Questions and Answers on an Antibody Fv Against an IDEAL Domain-Containing Protein

The target is an IDEAL domain-containing protein from Bacillales, and the sequence shown may be only one domain of it. The binder is an antibody Fv, a VH paired with a VL. Residue numbers run sequentially along each chain shown.

Target sequence: MWVVMQRLAELWTINKKRPLTEDEMKEMEQCLEANAKRAWKLATLENLSLVASMTNDMEWQHEICAEIEKLEKAH

Starting binder sequence: VH: QVQLQETGGGLVQPGASMKLSCKASGFLLDNSLIYWVRQRPGQGLEWVAWIVFYNGRADYNDKVKGRATITRDTSSNTAYLQMSSLTSEDTAVYYCARSYYPMDYWGQGTTVTVSS VL: DIVLTQTPLTLPVSPGQRATISCRASQSLLHDGRNYLQWYQQKPGQPPKLLVYWGSNLASGVPARFSGSGSGTDFTLTIHPVEPEDFATYFCQQNNHRKWTFGGGTKLEIK

Predicted starting complex, target first:
Amino acid sequence: MWVVMQRLAELWTINKKRPLTEDEMKEMEQCLEANAKRAWKLATLENLSLVASMTNDMEWQHEICAEIEKLEKAH
Amino acid sequence: QVQLQETGGGLVQPGASMKLSCKASGFLLDNSLIYWVRQRPGQGLEWVAWIVFYNGRADYNDKVKGRATITRDTSSNTAYLQMSSLTSEDTAVYYCARSYYPMDYWGQGTTVTVSS
Amino acid sequence: DIVLTQTPLTLPVSPGQRATISCRASQSLLHDGRNYLQWYQQKPGQPPKLLVYWGSNLASGVPARFSGSGSGTDFTLTIHPVEPEDFATYFCQQNNHRKWTFGGGTKLEIK
Repeated sequence: MWVVMQRLAELWTINKKRPLTEDEMKEMEQCLEANAKRAWKLATLENLSLVASMTNDMEWQHEICAEIEKLEKAH
Repeated sequence: QVQLQETGGGLVQPGASMKLSCKASGFLLDNSLIYWVRQRPGQGLEWVAWIVFYNGRADYNDKVKGRATITRDTSSNTAYLQMSSLTSEDTAVYYCARSYYPMDYWGQGTTVTVSS
Repeated sequence: DIVLTQTPLTLPVSPGQRATISCRASQSLLHDGRNYLQWYQQKPGQPPKLLVYWGSNLASGVPARFSGSGSGTDFTLTIHPVEPEDFATYFCQQNNHRKWTFGGGTKLEIK
């Protein structure tokens, strides 16, 4: 499990028991931003793989697949 | 919730130019392929052009190459098809589309009529 | 350009029966184990609707009575059983080349 997702889940669980501190709220915002950036990058690469296929750009498709593997391996 | 909308159709004179717009709502076009397909009255489907939003690459049907330009504006989430030297053979309903298999997104079409 | 030839041009059929529509390509549409051939349905006054992508994969929300088959140059769309809402025009489309082409269409008519 990605450390950012784990921390986001932990902060959410704490918040069910007590209000988050100001520092915890800031950390939650950082986790949300990091998660959104990674999710958008992965979604973008997956869409571009389809686009490369639809336009018969197989060299680009292979480059995109390599980038997806790098992103998934970092987890 | 996801919608493509074409605008810019209408009656035009032979030899004139047109510019059609395809605006997306409910999703971003940044990583998409947008394409135009036209249909003459009582006829089949004809691909016109596609554009890759990410890098601006485009290609065209040979019938319109040299007088058609497909462009994109990522800030307005819109693609454009501009054509010049229009003839009666360009009279058609023009659709814009985005396929994201297994999903399929098409606009309702905009009608261009080139008067004879 | 890759020419797609559809047969028949018009297919009369009764609801409940099987309809079979053929698409033949002038060049193979098979590349890296994938067939770059789609099927679309179009009803009057409406945009086309994707039914099948990559030869045999059903698009989202398409009923199981539709199926695509074939490979290389010969492809088939099968509707079984035909329902009243299926009377429409069907087009094949290829993107194995950067310049896309459509078949001429097959009109499915009530018999």

No laboratory test stands behind any of this: the structures and the effects on binding alike are model predictions.

The site is a largely helical surface with a loop at target Asn56 and Asp57. In the starting model, VH Leu28 sits against target Trp40, and VH Asn31 hydrogen-bonds to Thr44 and Asn47. VH Leu33 fills a greasy patch of Val51, Met54 and Thr55, close to where VH Trp50 meets Thr55. VH Val52 touches Val51 and Trp60, VH Tyr54 covers Leu48, and VH Arg57 forms a salt bridge with Asp57. VH Tyr100 and Tyr101 lie over Leu50, with Tyr100 also bonded to Asn47. From the VL, Tyr36 and Arg34 bond to Ser53, Trp54 reaches Leu50, and Asn95 and Trp100 hold Met54.

Each mutant below is built on the current lead, which is replaced only when computed binding goes up. Try to guess each answer first.

1. Q: VH L33V trims a side chain in CDR-H1, VH Y100Q swaps an aromatic for an amide in CDR-H3, and VL D32S removes a charge in CDR-L1. What happens? A: Computed binding goes down by a large margin, and the current lead stays. Leu33 was touching Val51, Met54 and Thr55, while Tyr100 bonded to Asn47 and covered Leu50; VL Asp32 had no lasting contact. The model finds no reliable placement for the mutant. Lost nonpolar and aromatic surface may contribute, but the three mutations cannot be separated.

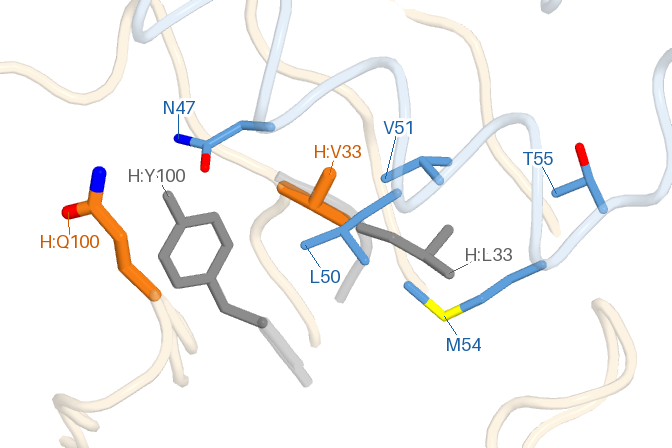
Close-up of VH L33V and Y100Q, old side chains gray and new ones orange, with target Asn47, Leu50, Val51, Met54 and Thr55 in blue. These views use one predicted model apiece and draw its polar contacts as dashes; the text goes by what most predictions agree on, which may be fewer bonds.

2. Q: VH R57T removes a positive charge in CDR-H2, VH S99Y adds a large aromatic in CDR-H3, and VL Y36T removes one in CDR-L1. Up or down? A: Down goes computed binding, and the lead is unchanged. Arg57 had its salt bridge with Asp57, Ser99 only grazed Leu50 and Met54, and Tyr36 bonded to Ser53 while touching Met58. The new contacts cannot be read with confidence. Threonine cannot replace arginine's charge, which may matter, though the blame stays shared.

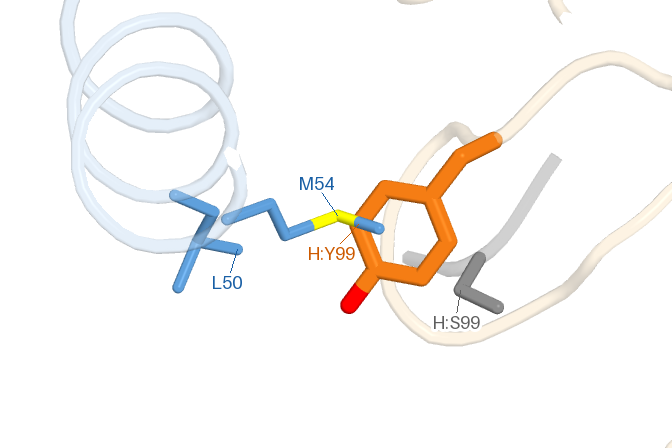
Close-up of VH S99Y with target Leu50 and Met54.

3. Q: VH S99F puts a bulky, nonpolar ring at the same CDR-H3 position, this time alone. Does it help? A: No; computed binding goes down and the current lead is kept. Serine had only a light touch on Leu50 and Met54, and the phenylalanine mutant gives no dependable pose. A likely reason is size: the ring may be too large for the space serine occupies.

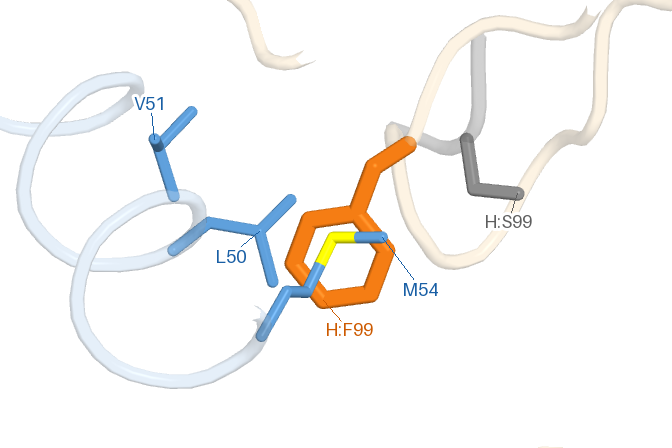
Close-up of VH S99F, the mutant laid onto the earlier design's pose, with target Leu50, Val51 and Met54.

4. Q: In CDR-H2, VH Y54R replaces an aromatic ring with a long, charged chain. What is the effect? A: Computed binding goes down, so the lead stands. Tyr54 was covering Leu48, and the model cannot place the arginine mutant securely. Leu48 is nonpolar, so a charged group is probably a poorer neighbor for it than a ring.

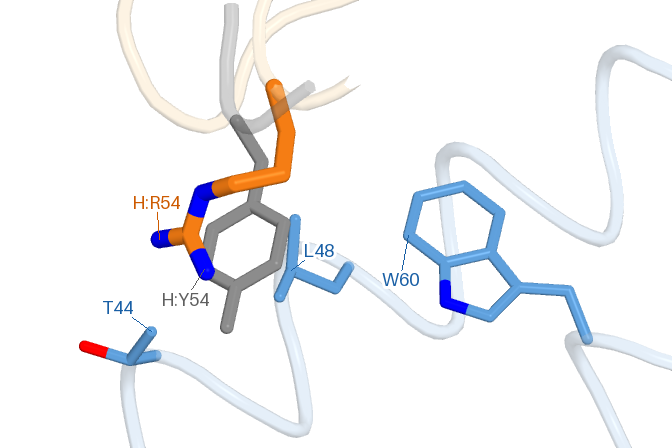
Close-up of VH Y54R with target Thr44, Leu48 and Trp60.

5. Q: VL D32N removes a negative charge in CDR-L1 while barely changing size. Does this matter? A: It does: computed binding goes down, and the lead does not change. Yet Asp32 made no steady contact with the target, and the mutant's pose is too uncertain to show a new one. The contacts offer no explanation.

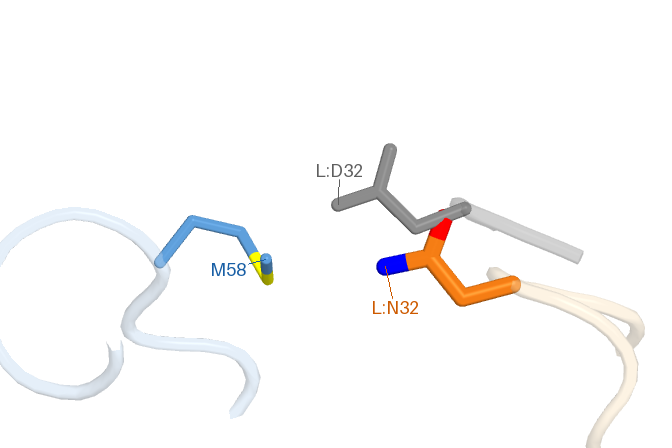
Close-up of VL D32N with target Met58.

6. Q: VH L33V and VH Y35V shrink two CDR-H1 side chains, while VL N95W adds a large aromatic in CDR-L3. Which way does this go? A: Again computed binding goes down, leaving the lead in place. Leu33 was in contact with Val51, Met54 and Thr55, Tyr35 lightly brushed Met54, and VL Asn95 rested on Met54. No trusted arrangement replaces them. All three side chains change size near Met54, which may upset the fit, but no single mutation can be held responsible.

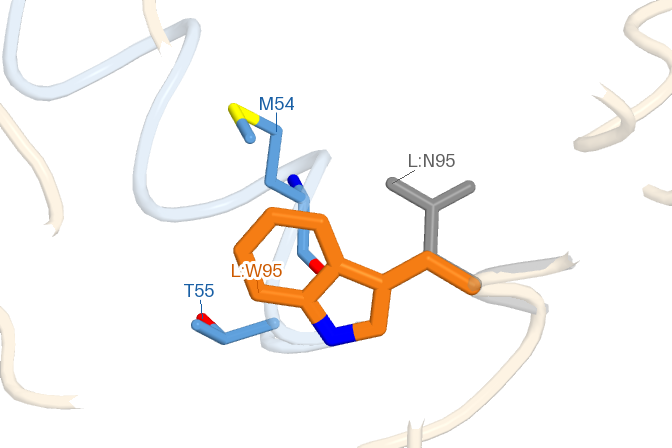
Close-up of VL N95W, the mutant laid onto the earlier design's pose, with target Met54 and Thr55.

7. Q: VH R57D reverses the charge at a CDR-H2 position. How much does that cost? A: Almost nothing: computed binding holds about level, and the lead is retained. This is surprising, because Arg57 had a salt bridge with Asp57, and the new aspartate sits near that same negative residue. The Tyr100 bond to Asn47 and the VL Tyr36 contact with Ser53 also disappear. The contacts alone do not explain why the result is so even.

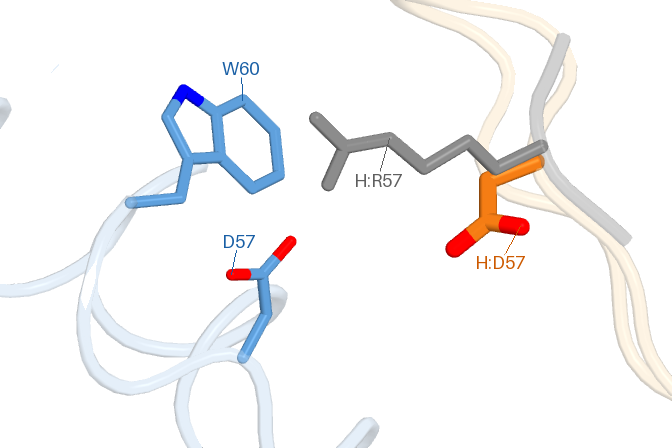
Close-up of VH R57D with target Asp57 and Trp60.

8. Q: VH L33F enlarges a CDR-H1 side chain, VH Y54T shrinks one in CDR-H2, and VH Y100R brings a charge into CDR-H3. What follows? A: A large fall: computed binding goes far down, and the lead remains. The mutant loses any settled pose. Before, Leu33 met Val51, Met54 and Thr55, Tyr54 met Leu48, and Tyr100 met Asn47 and Leu50. Exchanging two aromatics for polar groups may weaken a mostly nonpolar area, though the mutations were not tested apart.

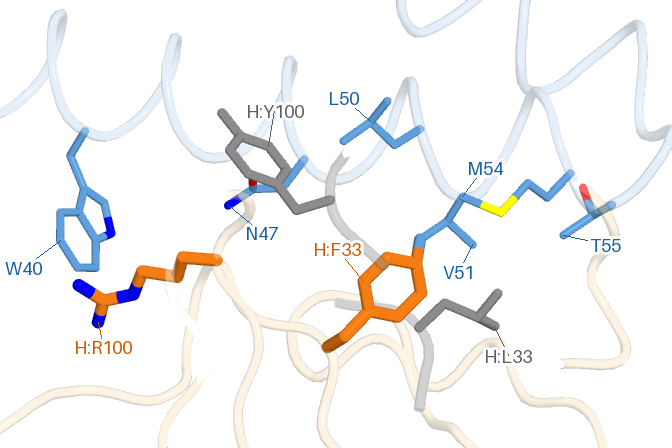
Close-up of VH L33F and Y100R with target Trp40, Asn47, Leu50, Val51, Met54 and Thr55.

9. Q: VH L28I, in CDR-H1, keeps the same atoms but moves the branch point. Is it a neutral swap? A: Not according to the model: computed binding goes down, and the lead holds. Leu28 lies against Trp40, and isoleucine there yields no firm pose. Since both are equally nonpolar, side-chain shape is the likelier cause.

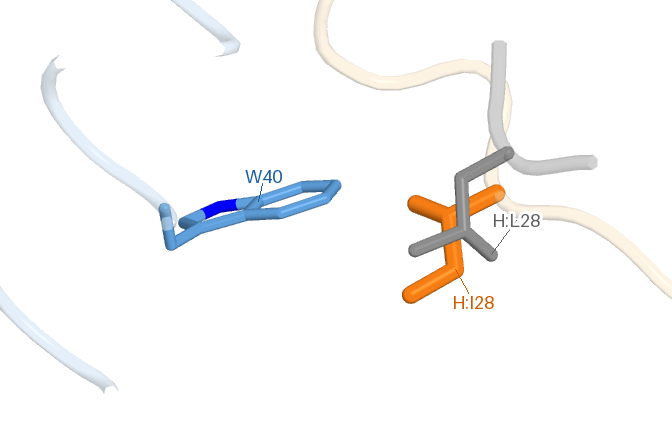
Close-up of VH L28I with target Trp40.

10. Q: VH S99R places a long positive chain where CDR-H3 has a small serine. Better or worse? A: Worse, with computed binding going down and the lead unaltered. Serine only skimmed Leu50 and Met54, and no trustworthy pose emerges for arginine. As with phenylalanine, bulk is a plausible problem, and here a charge beside nonpolar residues may add to it.

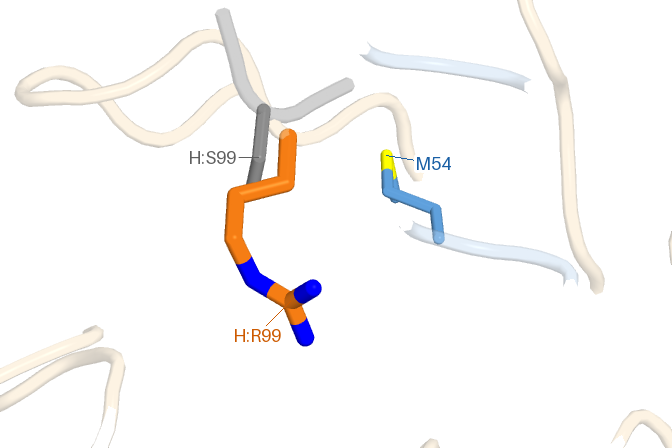
Close-up of VH S99R with target Met54.

11. Q: VH L33I is another leucine-to-isoleucine swap in CDR-H1, made alone. How large is its effect? A: Large: computed binding goes far down, and the current lead survives. Leu33 touches Val51, Met54 and Thr55, and the model is unsure where the isoleucine mutant sits. Greasiness is unchanged, so this spot may be sensitive to side-chain shape.

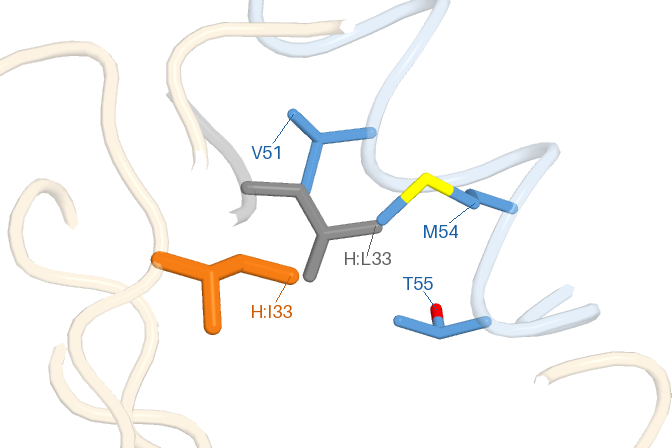
Close-up of VH L33I with target Val51, Met54 and Thr55.

12. Q: VH Y101W in CDR-H3 and VL Y36W in CDR-L1 enlarge two aromatics, and VL R98K in CDR-L3 keeps a positive charge. Is bigger better? A: Here computed binding goes down, and the lead is not replaced. Tyr101 had covered Leu50, VL Tyr36 had bonded to Ser53 and touched Met58, and VL Arg98 had made slight contact with Thr55 and Asn56. The mutant's pose is not dependable. Extra bulk may crowd the interface, but the contributions cannot be divided.

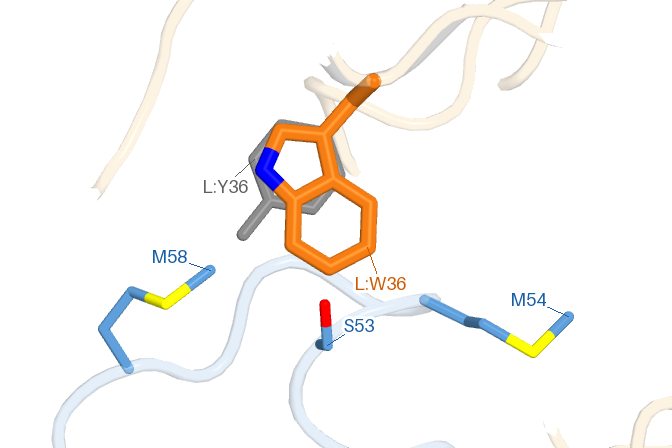
Close-up of VL Y36W, the mutant laid onto the earlier design's pose, with target Ser53, Met54 and Met58.

13. Q: VH A58T in CDR-H2 adds a small polar group, while VH S99A and VH Y101F in CDR-H3 each drop a hydroxyl. What is the result? A: Computed binding goes down, and the lead keeps its place, even though this pose is readable. Phe101 still covers Leu50 and gains a backbone hydrogen bond to Asn47. Ala99 has only slight contact with Asn47 and Met54, and residue 58 touches nothing steadily before or after. Elsewhere, Asn31 trades its side-chain bonds to Thr44 and Asn47 for a backbone bond to Asn47, while VH Asn55 gains Trp60 and VL Arg98 gains Thr55. This mix of gains and losses does not account for the drop.

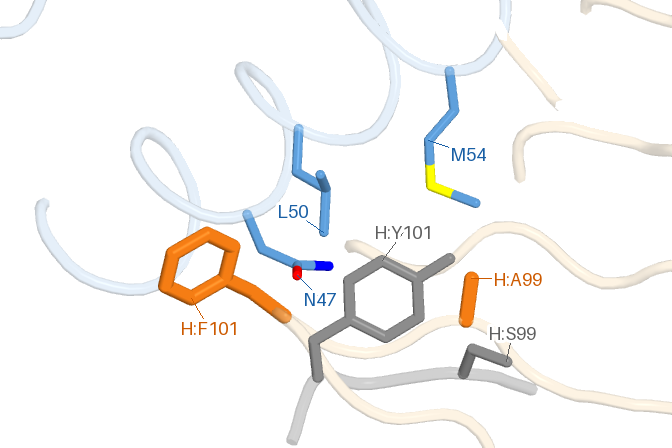
Close-up of VH Y101F and S99A, the old binder laid onto the new pose, with target Asn47, Leu50 and Met54.

14. Q: VL D32F turns a charged CDR-L1 side chain into a large nonpolar one. Does the target notice? A: Hardly; computed binding stays about where it was, and so does the lead. Neither Asp32 nor Phe32 holds a steady contact. VH Tyr54 gains Thr44, while Tyr100 loses its bond to Asn47 and VL Tyr36 loses Met58. Position 32 may simply lie outside the main contact area.

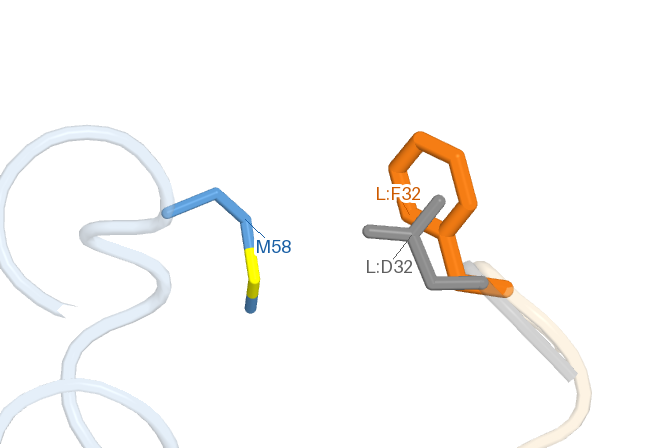
Close-up of VL D32F with target Met58.

15. Q: VH L28E sets a negative charge in CDR-H1 in place of a nonpolar side chain. How does it fare? A: Badly: computed binding goes down by a large margin, and the lead stays. Leu28 had been resting on Trp40, and with glutamate no sure pose is found. A charged group is probably a poor substitute for a greasy one against that aromatic ring.

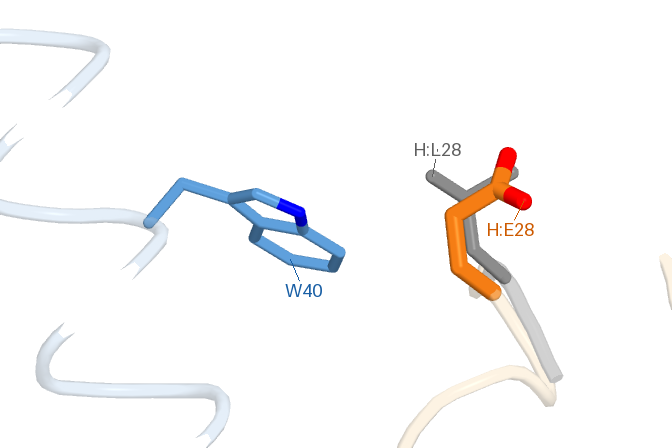
Close-up of VH L28E, the mutant laid onto the earlier design's pose, with target Trp40.

16. Q: VL H97G strips a CDR-L3 residue of its whole side chain. What does that do? A: Computed binding goes up, and this mutant becomes the current lead. His97 had only a faint contact with Asn56; Gly97 forms a backbone-to-backbone hydrogen bond with Met54. The pose shifts: VH Asn31 gives up Thr44 and Asn47 bonds but touches Trp40, and Tyr54 adds Thr44 and Leu45. Removing the bulk may let the two backbones come together.

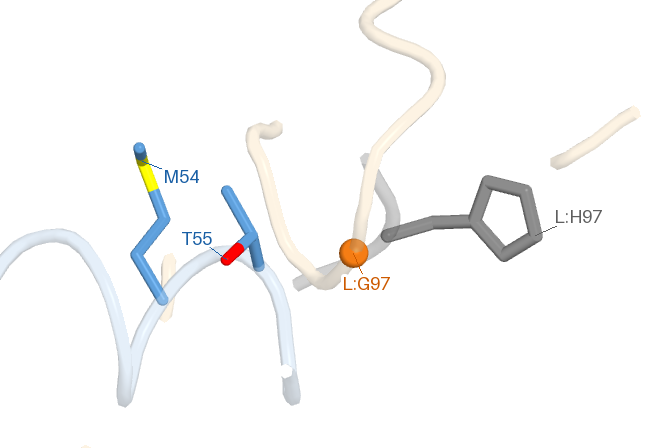
Close-up of VL H97G, the old binder laid onto the new pose, with target Met54 and Thr55.

17. Q: On the H97G lead, VH D30S removes a charge in CDR-H1, VH Y54W enlarges an aromatic in CDR-H2, and VL R34H shortens a CDR-L1 side chain. Up or down? A: Computed binding goes up again, and the triple mutant is the new current lead. Asp30 had brushed Trp40 and Thr44; Ser30 hydrogen-bonds to Trp40. Trp54 keeps Thr44 and Leu48 and swaps Leu45 for Lys41, whereas VL position 34 goes from a slight Leu50 contact to none. Tryptophan's larger ring may help, but the gain belongs to the set.

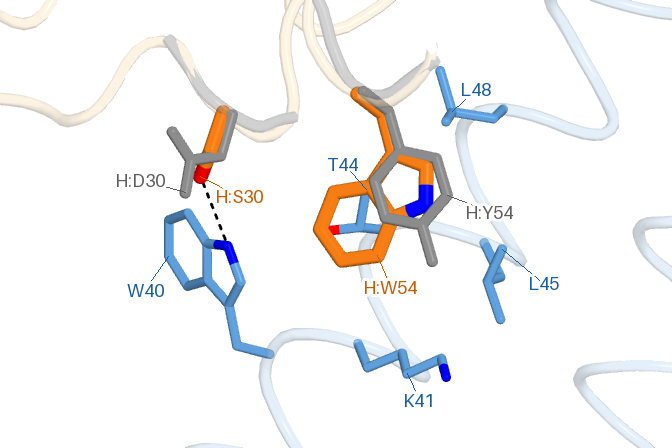
Close-up of VH Y54W and D30S with target Trp40, Lys41, Thr44, Leu45 and Leu48.

18. Q: On this newer lead, VH R57V replaces the CDR-H2 arginine with a small nonpolar residue. Is the charge missed? A: It appears so: computed binding goes far down, and the lead is kept. Arg57 now has salt bridges with both Asp57 and Glu63 and also touches Trp60, whereas the valine mutant has no convincing pose. Valine cannot form salt bridges, a probable reason, although R57D cost little in the starting design.

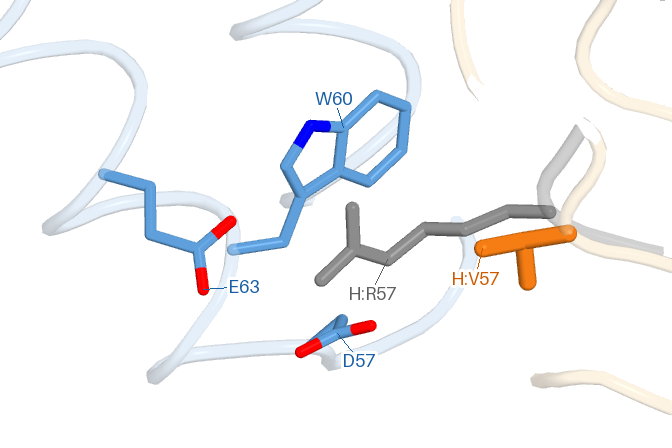
Close-up of VH R57V, the mutant laid onto the earlier design's pose, with target Asp57, Trp60 and Glu63.

The overall best design is therefore the lead from mutant 17, carrying VL H97G and R34H with VH D30S and Y54W. Its computed binding is far above the start's, and confidence in its modelled interface is moderate.

Final binder sequence: VH: QVQLQETGGGLVQPGASMKLSCKASGFLLSNSLIYWVRQRPGQGLEWVAWIVFWNGRADYNDKVKGRATITRDTSSNTAYLQMSSLTSEDTAVYYCARSYYPMDYWGQGTTVTVSS VL: DIVLTQTPLTLPVSPGQRATISCRASQSLLHDGHNYLQWYQQKPGQPPKLLVYWGSNLASGVPARFSGSGSGTDFTLTIHPVEPEDFATYFCQQNNGRKWTFGGGTKLEIK

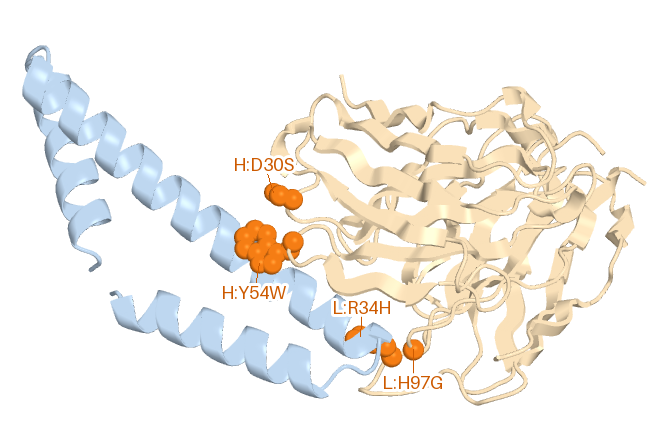
The whole final complex, with the target pale blue, the binder pale orange, and the side chains that differ from the start shown as orange spheres.

What does this target want from a binder? The predictions favor a nonpolar VH face with charge kept to its edge. At VH 28, against Trp40, and VH 33, against Val51, leucine is favored: isoleucine alone lowers computed binding at both, and glutamate at 28 lowers it severely. Valine and phenylalanine at 33 also fell, but only in company. VH 54 favors a large aromatic over Thr44 and Leu48; arginine alone does worse, while tryptophan's benefit is tied to D30S and R34H. VH 99 is best left as small serine, since phenylalanine and arginine each fail alone.

At VH 57, arginine suits acidic Asp57 and Glu63, and valine is to be avoided in the final design; the mild result for aspartate in the start leaves the role of charge unsettled. VH Tyr100 and Tyr101 cover Asn47, Leu50, Val51 and Met54, and no replacement there has come out ahead, though all were tested in groups. On the VL, glycine at 97 is the clearest single gain, bonding through its backbone to Met54, which Tyr36, Asn95 and Trp100 also touch. VL 32 offers little to work with: phenylalanine changes almost nothing, and asparagine does worse for no visible reason.